The target is a DUF1871 domain-containing protein from an unclassified Geomicrobium, possibly a single domain of it. Its site spans helices and loops, with leucines and a phenylalanine among several acidic residues. The binder is a nanobody, numbered sequentially rather than by an antibody scheme. All structures and effects here are predicted, and none is measured.

Target: MTQTIEIAVKKIIDEWDPQLLLLGGAPLDEYDVEIKQIIVQLEKTSDANHLANRIKQIFDESFSDDHDWNACVRVAHIIWQERSSNH

Starting nanobody: QVQLQESGGGLVQPGGSLRLSCAASGSISSLSWIGWYRQAPGKQRELVAAIPSDGSPNYADSVKGRFTISRDNAKNTVYLQMNSLKPEDTAVYYCTARSKVRSRMYWGQGTQVTVSS

Modelled complex:
């Protein structure tokens, strides 16, 4: 996966900040482990809704929480559009 | 694995003070972020205060000037000093910790704070 898609996914996830970690002053690389997992899953998914399910699984496991499905769908669609624009 | 245990909750009159403690089973100096959330019945969980490992404490606007977060690495404990308490501060308070290395967030069981006459 190119550095351009990694930068785009990071911007999208950091702006989403679903656990308010960045708002709460966490280091700027706080979500980078989850971002890398998303990039791996992006290579294995066939559509934006499949990606949304993977994003929810990653975040629910990482944060022991139940992330909003509609938010995961919105984030996934933005990432999917960026992939289509940047390859 | 990190385990978190909160204490110090209870019933207090408006204007009073409480000090919440959060004892961790692992070293808190290796965590990237430690914070307190609260949730009142029927409301969304909100961030109250946070102390990142390499930064200044951060507070919700509703508690600035009244609450202070601090840590004692020797005791492996994080504190939330709550002064000038209001009925609106009534909630279950959760200590949380983030390990970026393990890609995990840990939650305490919660401690009830009730501010009532």
């Amino acid at each position: 996966m190119t550095q351009t898609i990694e930068i785009a996914v990071k911007k999208i996830i950091d702006e989403w900040d679903p656990q308010l970690l960045l708002l709460g002053g966490a280091p700027l690389d706080e979500y980078d482990v989850e971002i890398k997992q998303i990039i791996v899953q992006l290579e294995k998914t066939s559509d934006a809704n499949h990606l949304a399910n993977r994003i929810k699984q990653i975040f629910d496991e990482s944060f022991s929480d139940d992330h909003d499905w509609n938010a995961c769908v919105r984030v996934a669609h933005i990432i999917w559009q960026e992939r289509s624009s940047n390859h | 694995q990190v385990q978190l245990q909160e204490s110090g909750g209870g019933l207090v009159q408006p204007g009073g003070s409480l000090r919440l403690s959060c004892a961790a089973s692992g070293s808190i100096s290796s965590l990237s972020w430690i914070g307190w959330y609260r949730q009142a019945p029927g409301k969304q969980r909100e961030l109250v205060a946070a102390i990142p490992s390499d930064g200044s404490p951060n507070y919700a606007d509703s508690v600035k000037g009244r609450f202070t977060i601090s840590r004692d690495n020797a005791k492996n404990t994080v504190y939330l000093q709550m002064n000038s308490l209001k009925p609106e501060d009534t909630a279950v308070y959760y200590c949380t910790a983030r390990s970026k290395v393990r890609s995990r967030m840990y939650w305490g069981q919660g401690t009830q704070v009730t501010v009532s006459s």

Each mutant is made from, and compared with, the incumbent, the best design so far. Edited residues are always the nanobody's.

The first mutant changes Arg98 to Ser, Lys100 to Asn and Arg104 to Gly, all in CDR3. These residues form salt bridges with the target's Glu30 and Glu34, Asp29, and Glu61, respectively. Predicted binding is much weaker. No reliable pose emerges, probably because three positive charges facing an acidic surface disappear together.

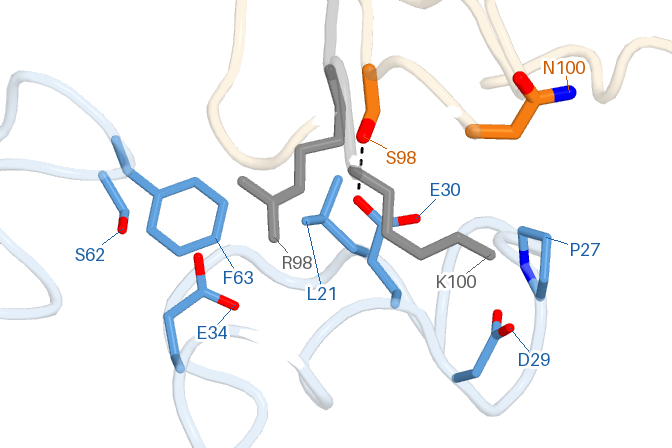
Arg98 to Ser and Lys100 to Asn near target Asp29, Glu30 and Glu34, with old side chains gray, new ones orange and target residues blue. Throughout, dashed lines are the polar contacts of just the one model drawn; the discussion ignores those that don't recur across predictions.

Next, Arg98 to Ser is made alone. Besides its salt bridges, the arginine hydrogen-bonds to the target's Glu30 backbone and lies against Leu21, Glu30 and Phe63. Predicted affinity decreases sharply. This edit suffices to leave the pose uncertain, presumably because serine has neither the reach nor the charge.

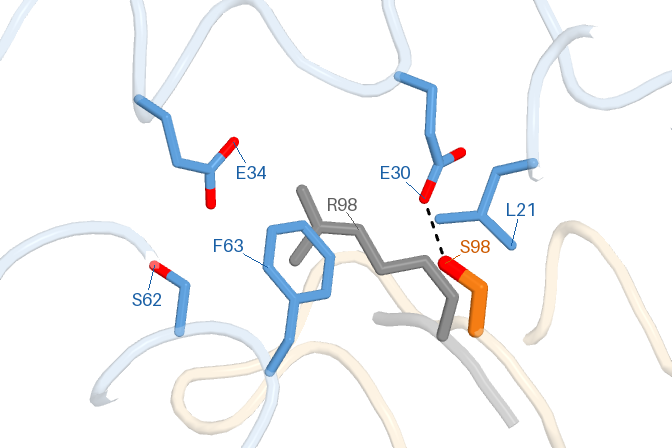
Arg98 to Ser near target Leu21, Glu30, Glu34 and Phe63.

Arg98 to Gln puts a longer neutral residue in place of that same link to the target's Glu30 and Glu34. Predicted binding is far weaker. The complex again cannot be placed reliably, suggesting that hydrogen-bonding ability cannot replace arginine's charge and length.

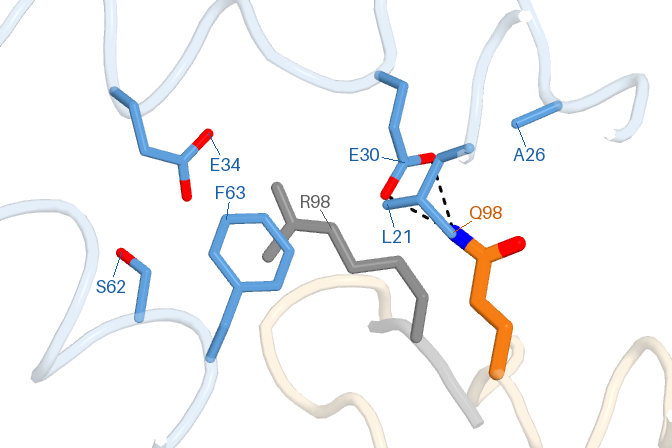
Arg98 to Gln near target Glu30 and Glu34.

Ser103 to Ile alters a CDR3 residue that touches the target's Val33 and hydrogen-bonds to Glu34 and Ser62. Predicted affinity decreases. Isoleucine only grazes Ser62, and although nanobody Tyr37 gains contact with target Leu20, Arg98 and Lys100 each lose some packing. The branched side chain probably crowds the loop.

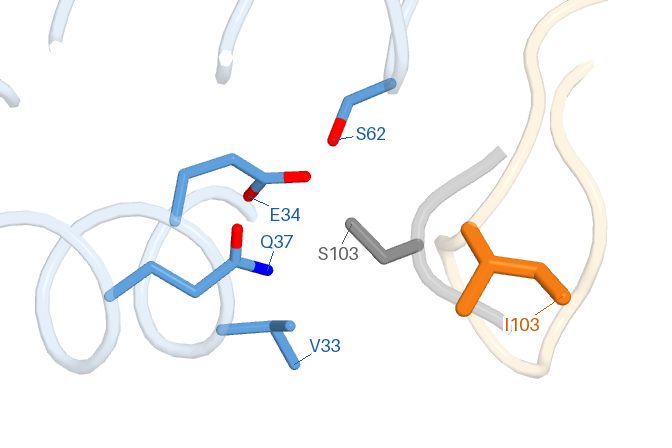
Ser103 to Ile near target Val33, Glu34 and Ser62.

Arg104 to Lys exchanges the CDR3 residue that forms a salt bridge with the target's Glu61. Predicted binding is stronger, and this mutant becomes the incumbent. Lysine hydrogen-bonds to the Glu61 backbone and to Ser64, so its compact charged tip may fit here better.

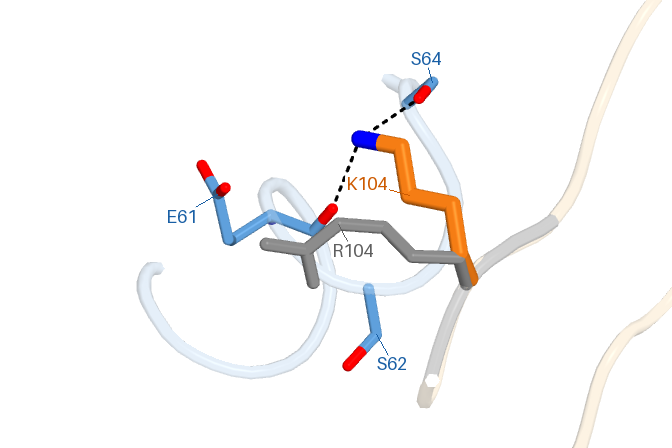
Arg104 to Lys near target Glu61 and Ser64.

Another mutant combines Trp33 to Tyr in CDR1 with Pro52 to Thr and Asp54 to Ser in CDR2. Tryptophan rests on the target's Leu21 and Ala26 and hydrogen-bonds to the Leu21 backbone, proline meets Gly25, and aspartate brushes Pro27. Predicted affinity decreases greatly. With no dependable pose to inspect, the loss cannot be assigned to one edit.

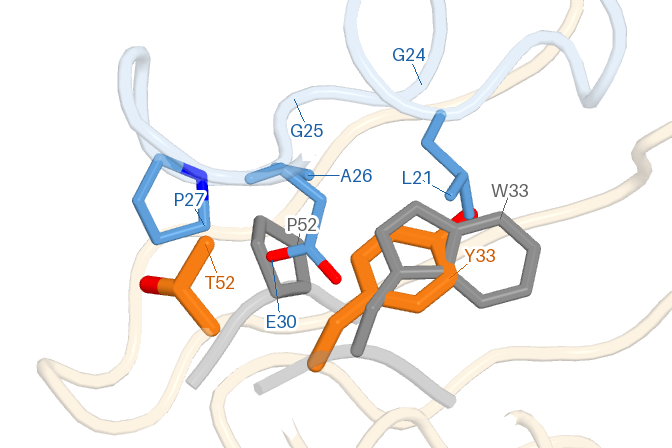
Trp33 to Tyr and Pro52 to Thr near target Leu21, Gly25 and Ala26.

Trp33 to His, Asp54 to Asn and Lys100 to Arg come together, at residues touching the target's Leu21 and Ala26, Pro27 (faintly), and Asp29 and Glu30, respectively. Predicted binding is weaker. Histidine keeps the packing without the hydrogen bond, and asparagine has no lasting contact. Arginine adds contact with Pro27 and a salt bridge to Glu30. The more polar ring at 33 may outweigh these additions, but no edit is isolated.

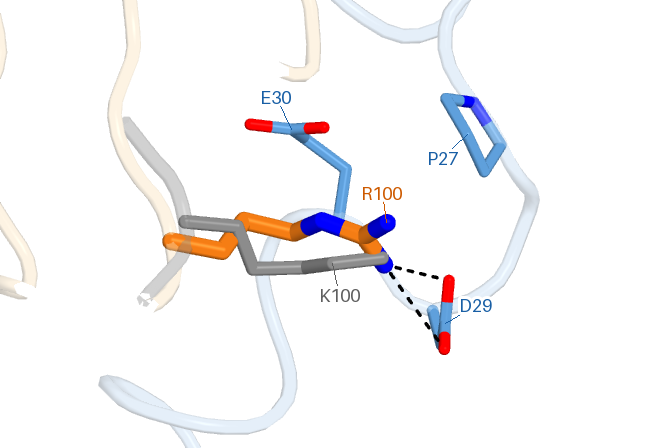
Lys100 to Arg near target Pro27, Asp29 and Glu30.

Met105 to Gln changes a CDR3 residue that nestles against the target's Leu21 and Phe63 and shares a backbone hydrogen bond with Ser62. Predicted affinity decreases steeply. Glutamine retains the Ser62 and Phe63 contacts and adds a backbone hydrogen bond to Ser64, but leaves Leu21. Elsewhere, nanobody Trp33 gains a hydrogen bond and Lys104 loses one. A polar amide seems ill suited to this hydrophobic patch.

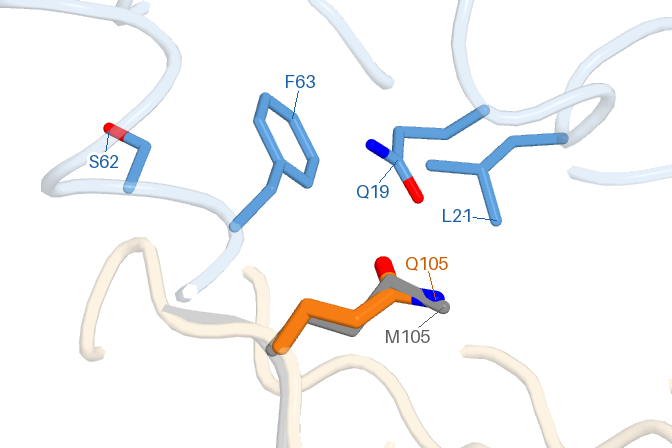
Met105 to Gln near target Leu21, Ser62 and Phe63.

Trp33 to Phe is combined with Ile34 to Asn, also in CDR1, and Ser103 to Ala. Tryptophan contacts the target's Leu21 and Ala26, isoleucine has no persistent partner, and serine contacts Val33, Glu34 and Ser62. Predicted affinity increases, making this the incumbent. Phenylalanine gives up the Leu21 hydrogen bond but extends its packing to Gly24, while asparagine stays off the target. Alanine keeps Val33 and a backbone hydrogen bond to Ser62. A better-fitting ring is plausible, although the edits share the credit.

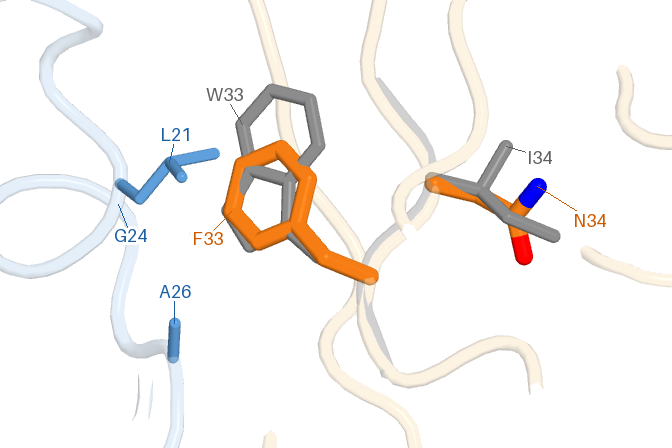
Trp33 to Phe and Ile34 to Asn near target Leu21, Gly24 and Ala26.

Met105 to Gln is repeated in this background, where methionine still covers the target's Leu21 and Phe63. Predicted binding is again much weaker. Glutamine makes the same contacts as before, and nanobody Ser32 loses its hydrogen bond to target Glu30. The repeated loss of Leu21 points to a need for nonpolar packing.

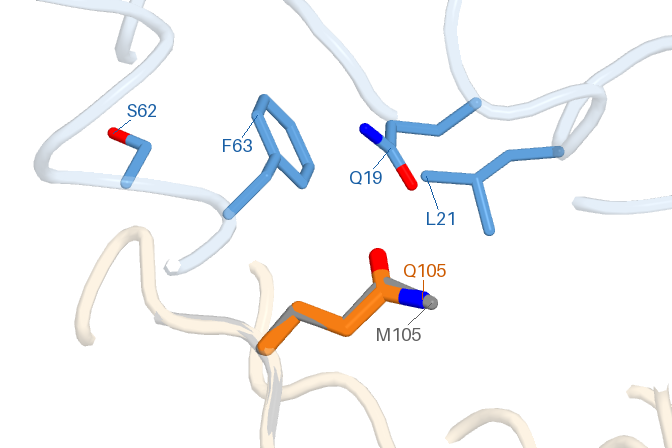
Met105 to Gln near target Leu21 and Phe63.

Ala103 to Leu enlarges the residue that touches the target's Val33 and bonds through its backbone to Ser62. The result is weaker predicted binding. Leucine keeps only Val33, and Arg98 and Lys100 lose packing on target Leu21 and Asp29, as they do with isoleucine. Bulk here probably displaces CDR3.

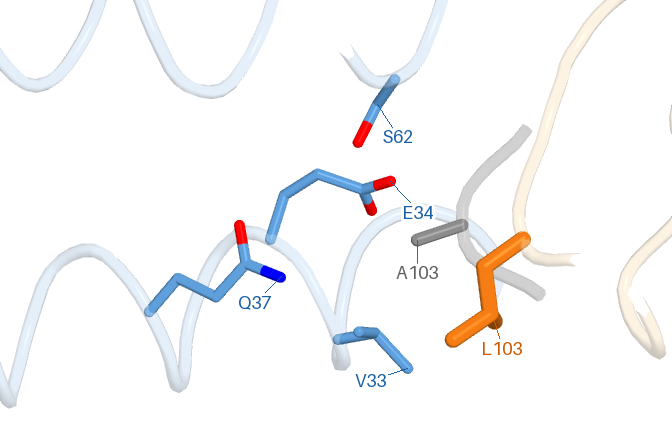
Ala103 to Leu near target Val33 and Ser62.

Asn58 to Thr, in CDR2, replaces a residue that touches the target's Gly24 and hydrogen-bonds to its backbone. Predicted affinity is essentially unchanged, and the incumbent stays. Threonine reproduces both interactions, while nanobody Asp54 gains contact with target Pro27. Either small polar residue apparently serves.

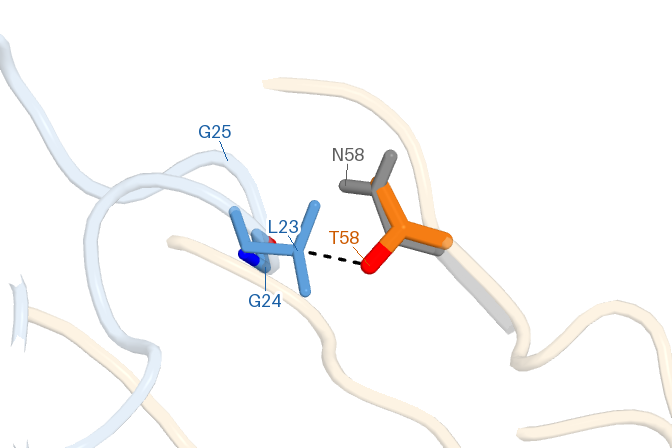
Asn58 to Thr near target Gly24.

Ala103 to Ser restores the starting residue where alanine meets the target's Val33 and Ser62. Predicted binding is about the same, so alanine is retained. Serine recovers its hydrogen bonds to Glu34 and Ser62 without evident benefit. Small size seems to matter most, and the earlier triple mutant's gain probably arises at position 33, 34 or both.

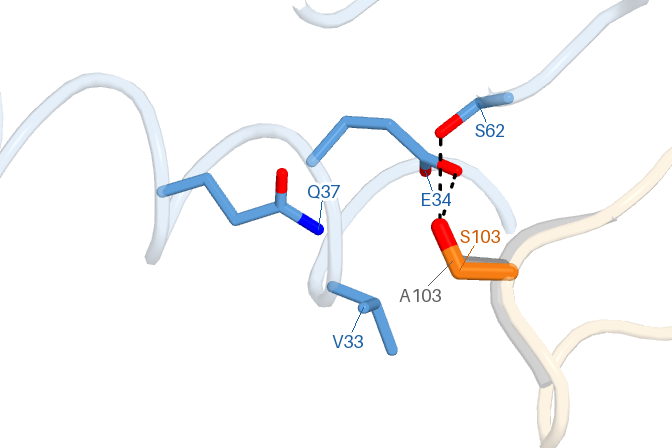
Ala103 to Ser near target Val33, Glu34 and Ser62.

Asp54 to Pro, Arg98 to Trp and Lys104 to Gln form the next mutant. Aspartate has no stable contact, whereas arginine pairs with the target's Glu30 and Glu34, and lysine now pairs with Glu61. A large decrease in affinity is predicted. No trustworthy pose results, consistent with the other replacements of Arg98, though all three edits may contribute.

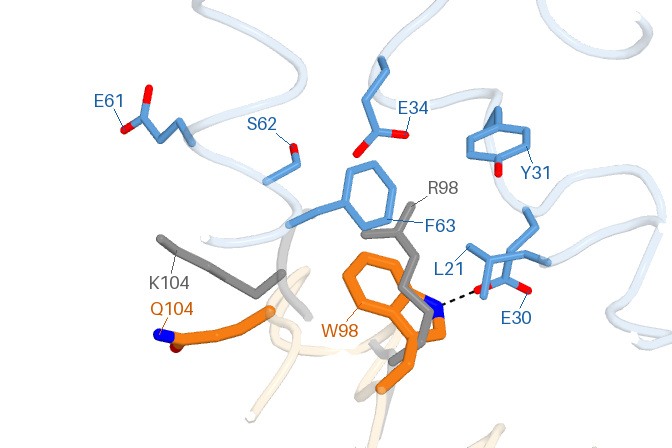
Arg98 to Trp and Lys104 to Gln near target Glu30, Glu34 and Glu61.

Pro52 to Asp alters the residue resting on the target's Gly25. Predicted binding is weaker. Aspartate scarcely reaches Gly25, and both Arg98 and Met105 lose target Leu21. A negative charge may be unwelcome beside this nonpolar loop on an acidic target.

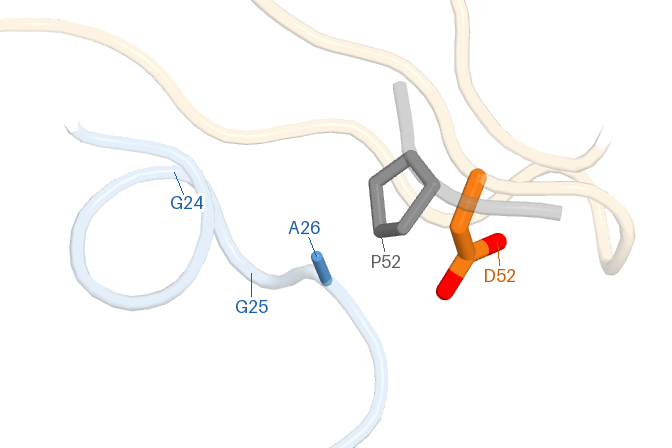
Pro52 to Asp near target Gly25.

Pro52 to Ile replaces the same contact with the target's Gly25. Predicted affinity increases, and the mutant takes over as incumbent. Isoleucine only skims Gly25 and Ala26, so the contacts do not explain the gain, though nonpolar character may suit the position.

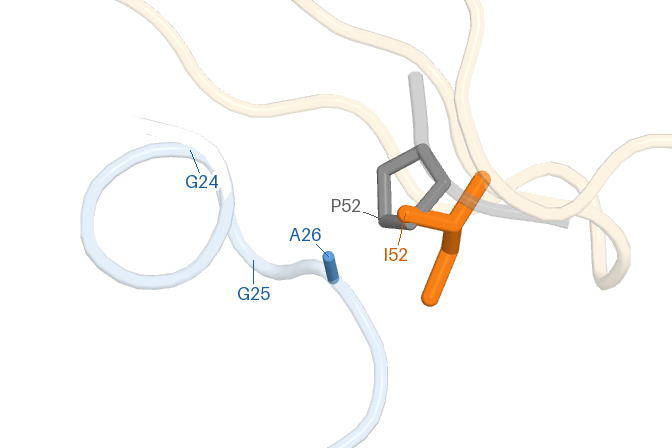
Pro52 to Ile near target Gly25 and Ala26.

Phe33 to Arg exchanges the ring lying on the target's Leu21, Gly24 and Ala26. Predicted binding is far weaker. Arginine still meets Leu21 and Ala26 and hydrogen-bonds to the Gly24 backbone, but nanobody Ser32, Ala50 and Lys100 each lose an interaction. Even on an acidic target, a positive charge appears to be a poor match for a nonpolar patch.

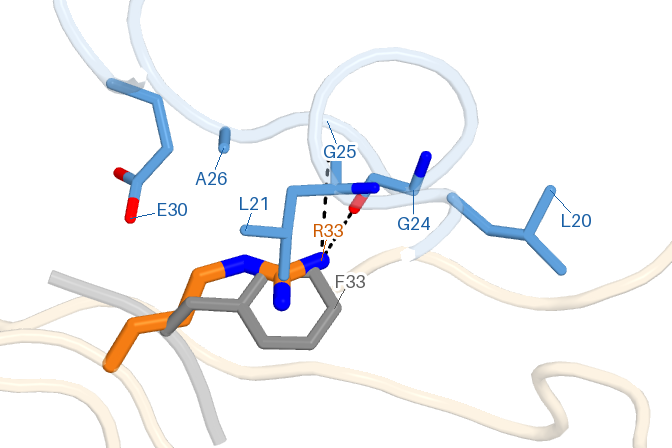
Phe33 to Arg near target Leu21, Gly24 and Ala26.

Ser32 to Val changes the CDR1 residue that hydrogen-bonds to the target's Glu30. Predicted affinity decreases markedly. Valine makes only glancing contact with Glu30, and nanobody Ala103 loses its backbone bond to target Ser62. The carboxylate probably needs the hydroxyl partner that valine lacks.

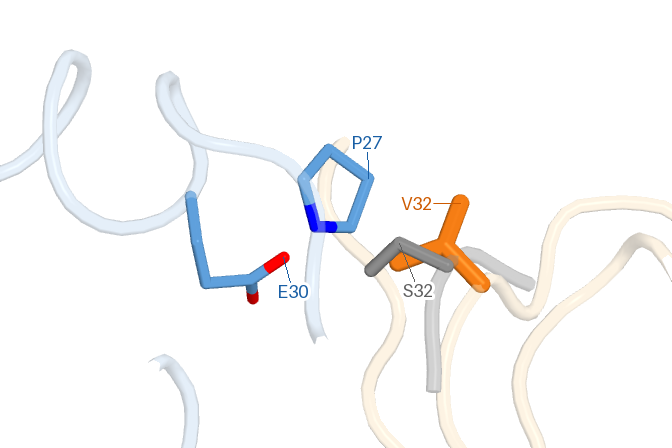
Ser32 to Val near target Pro27 and Glu30.

The best design overall carries Trp33 to Phe, Ile34 to Asn, Pro52 to Ile, Ser103 to Ala and Arg104 to Lys. Its predicted binding is much stronger than that of the starting nanobody, and its interface is modelled with confidence.

Final nanobody: QVQLQESGGGLVQPGGSLRLSCAASGSISSLSFNGWYRQAPGKQRELVAAIISDGSPNYADSVKGRFTISRDNAKNTVYLQMNSLKPEDTAVYYCTARSKVRAKMYWGQGTQVTVSS

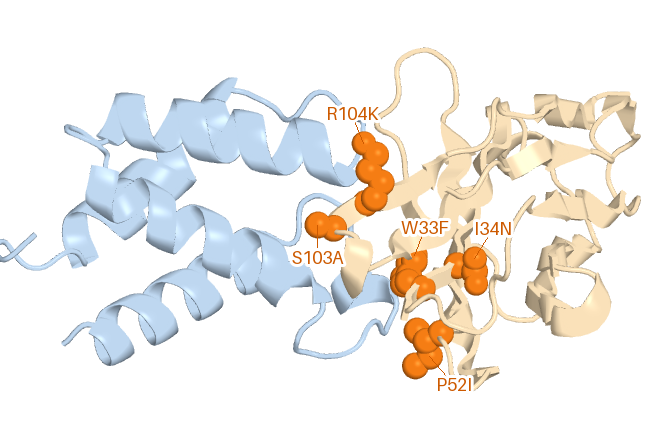
The final complex, with the target pale blue, the nanobody pale orange and side chains that differ from the start as orange spheres.

The predictions favor a binder that meets this target's acidic residues with charged or polar groups and covers its hydrophobic patch with nonpolar ones. On the nanobody, that means Arg98 for target Glu30 and Glu34, a hydroxyl at 32 for Glu30, and lysine at 104 for Glu61 and Ser64. Lys100 pairs with target Asp29, though it is never edited alone. Met105 and a nonpolar ring at 33 cover target Leu21 and its neighbors. Position 103 favors alanine or serine, 52 favors isoleucine, and 58 accepts asparagine or threonine. Framework residues Tyr37, Arg45, Leu47 and Trp107 also contact the target but remain untested. The predictions argue against replacing Arg98, removing the hydroxyl at 32, adding bulk at 103, and placing arginine at 33, aspartate at 52 or glutamine at 105.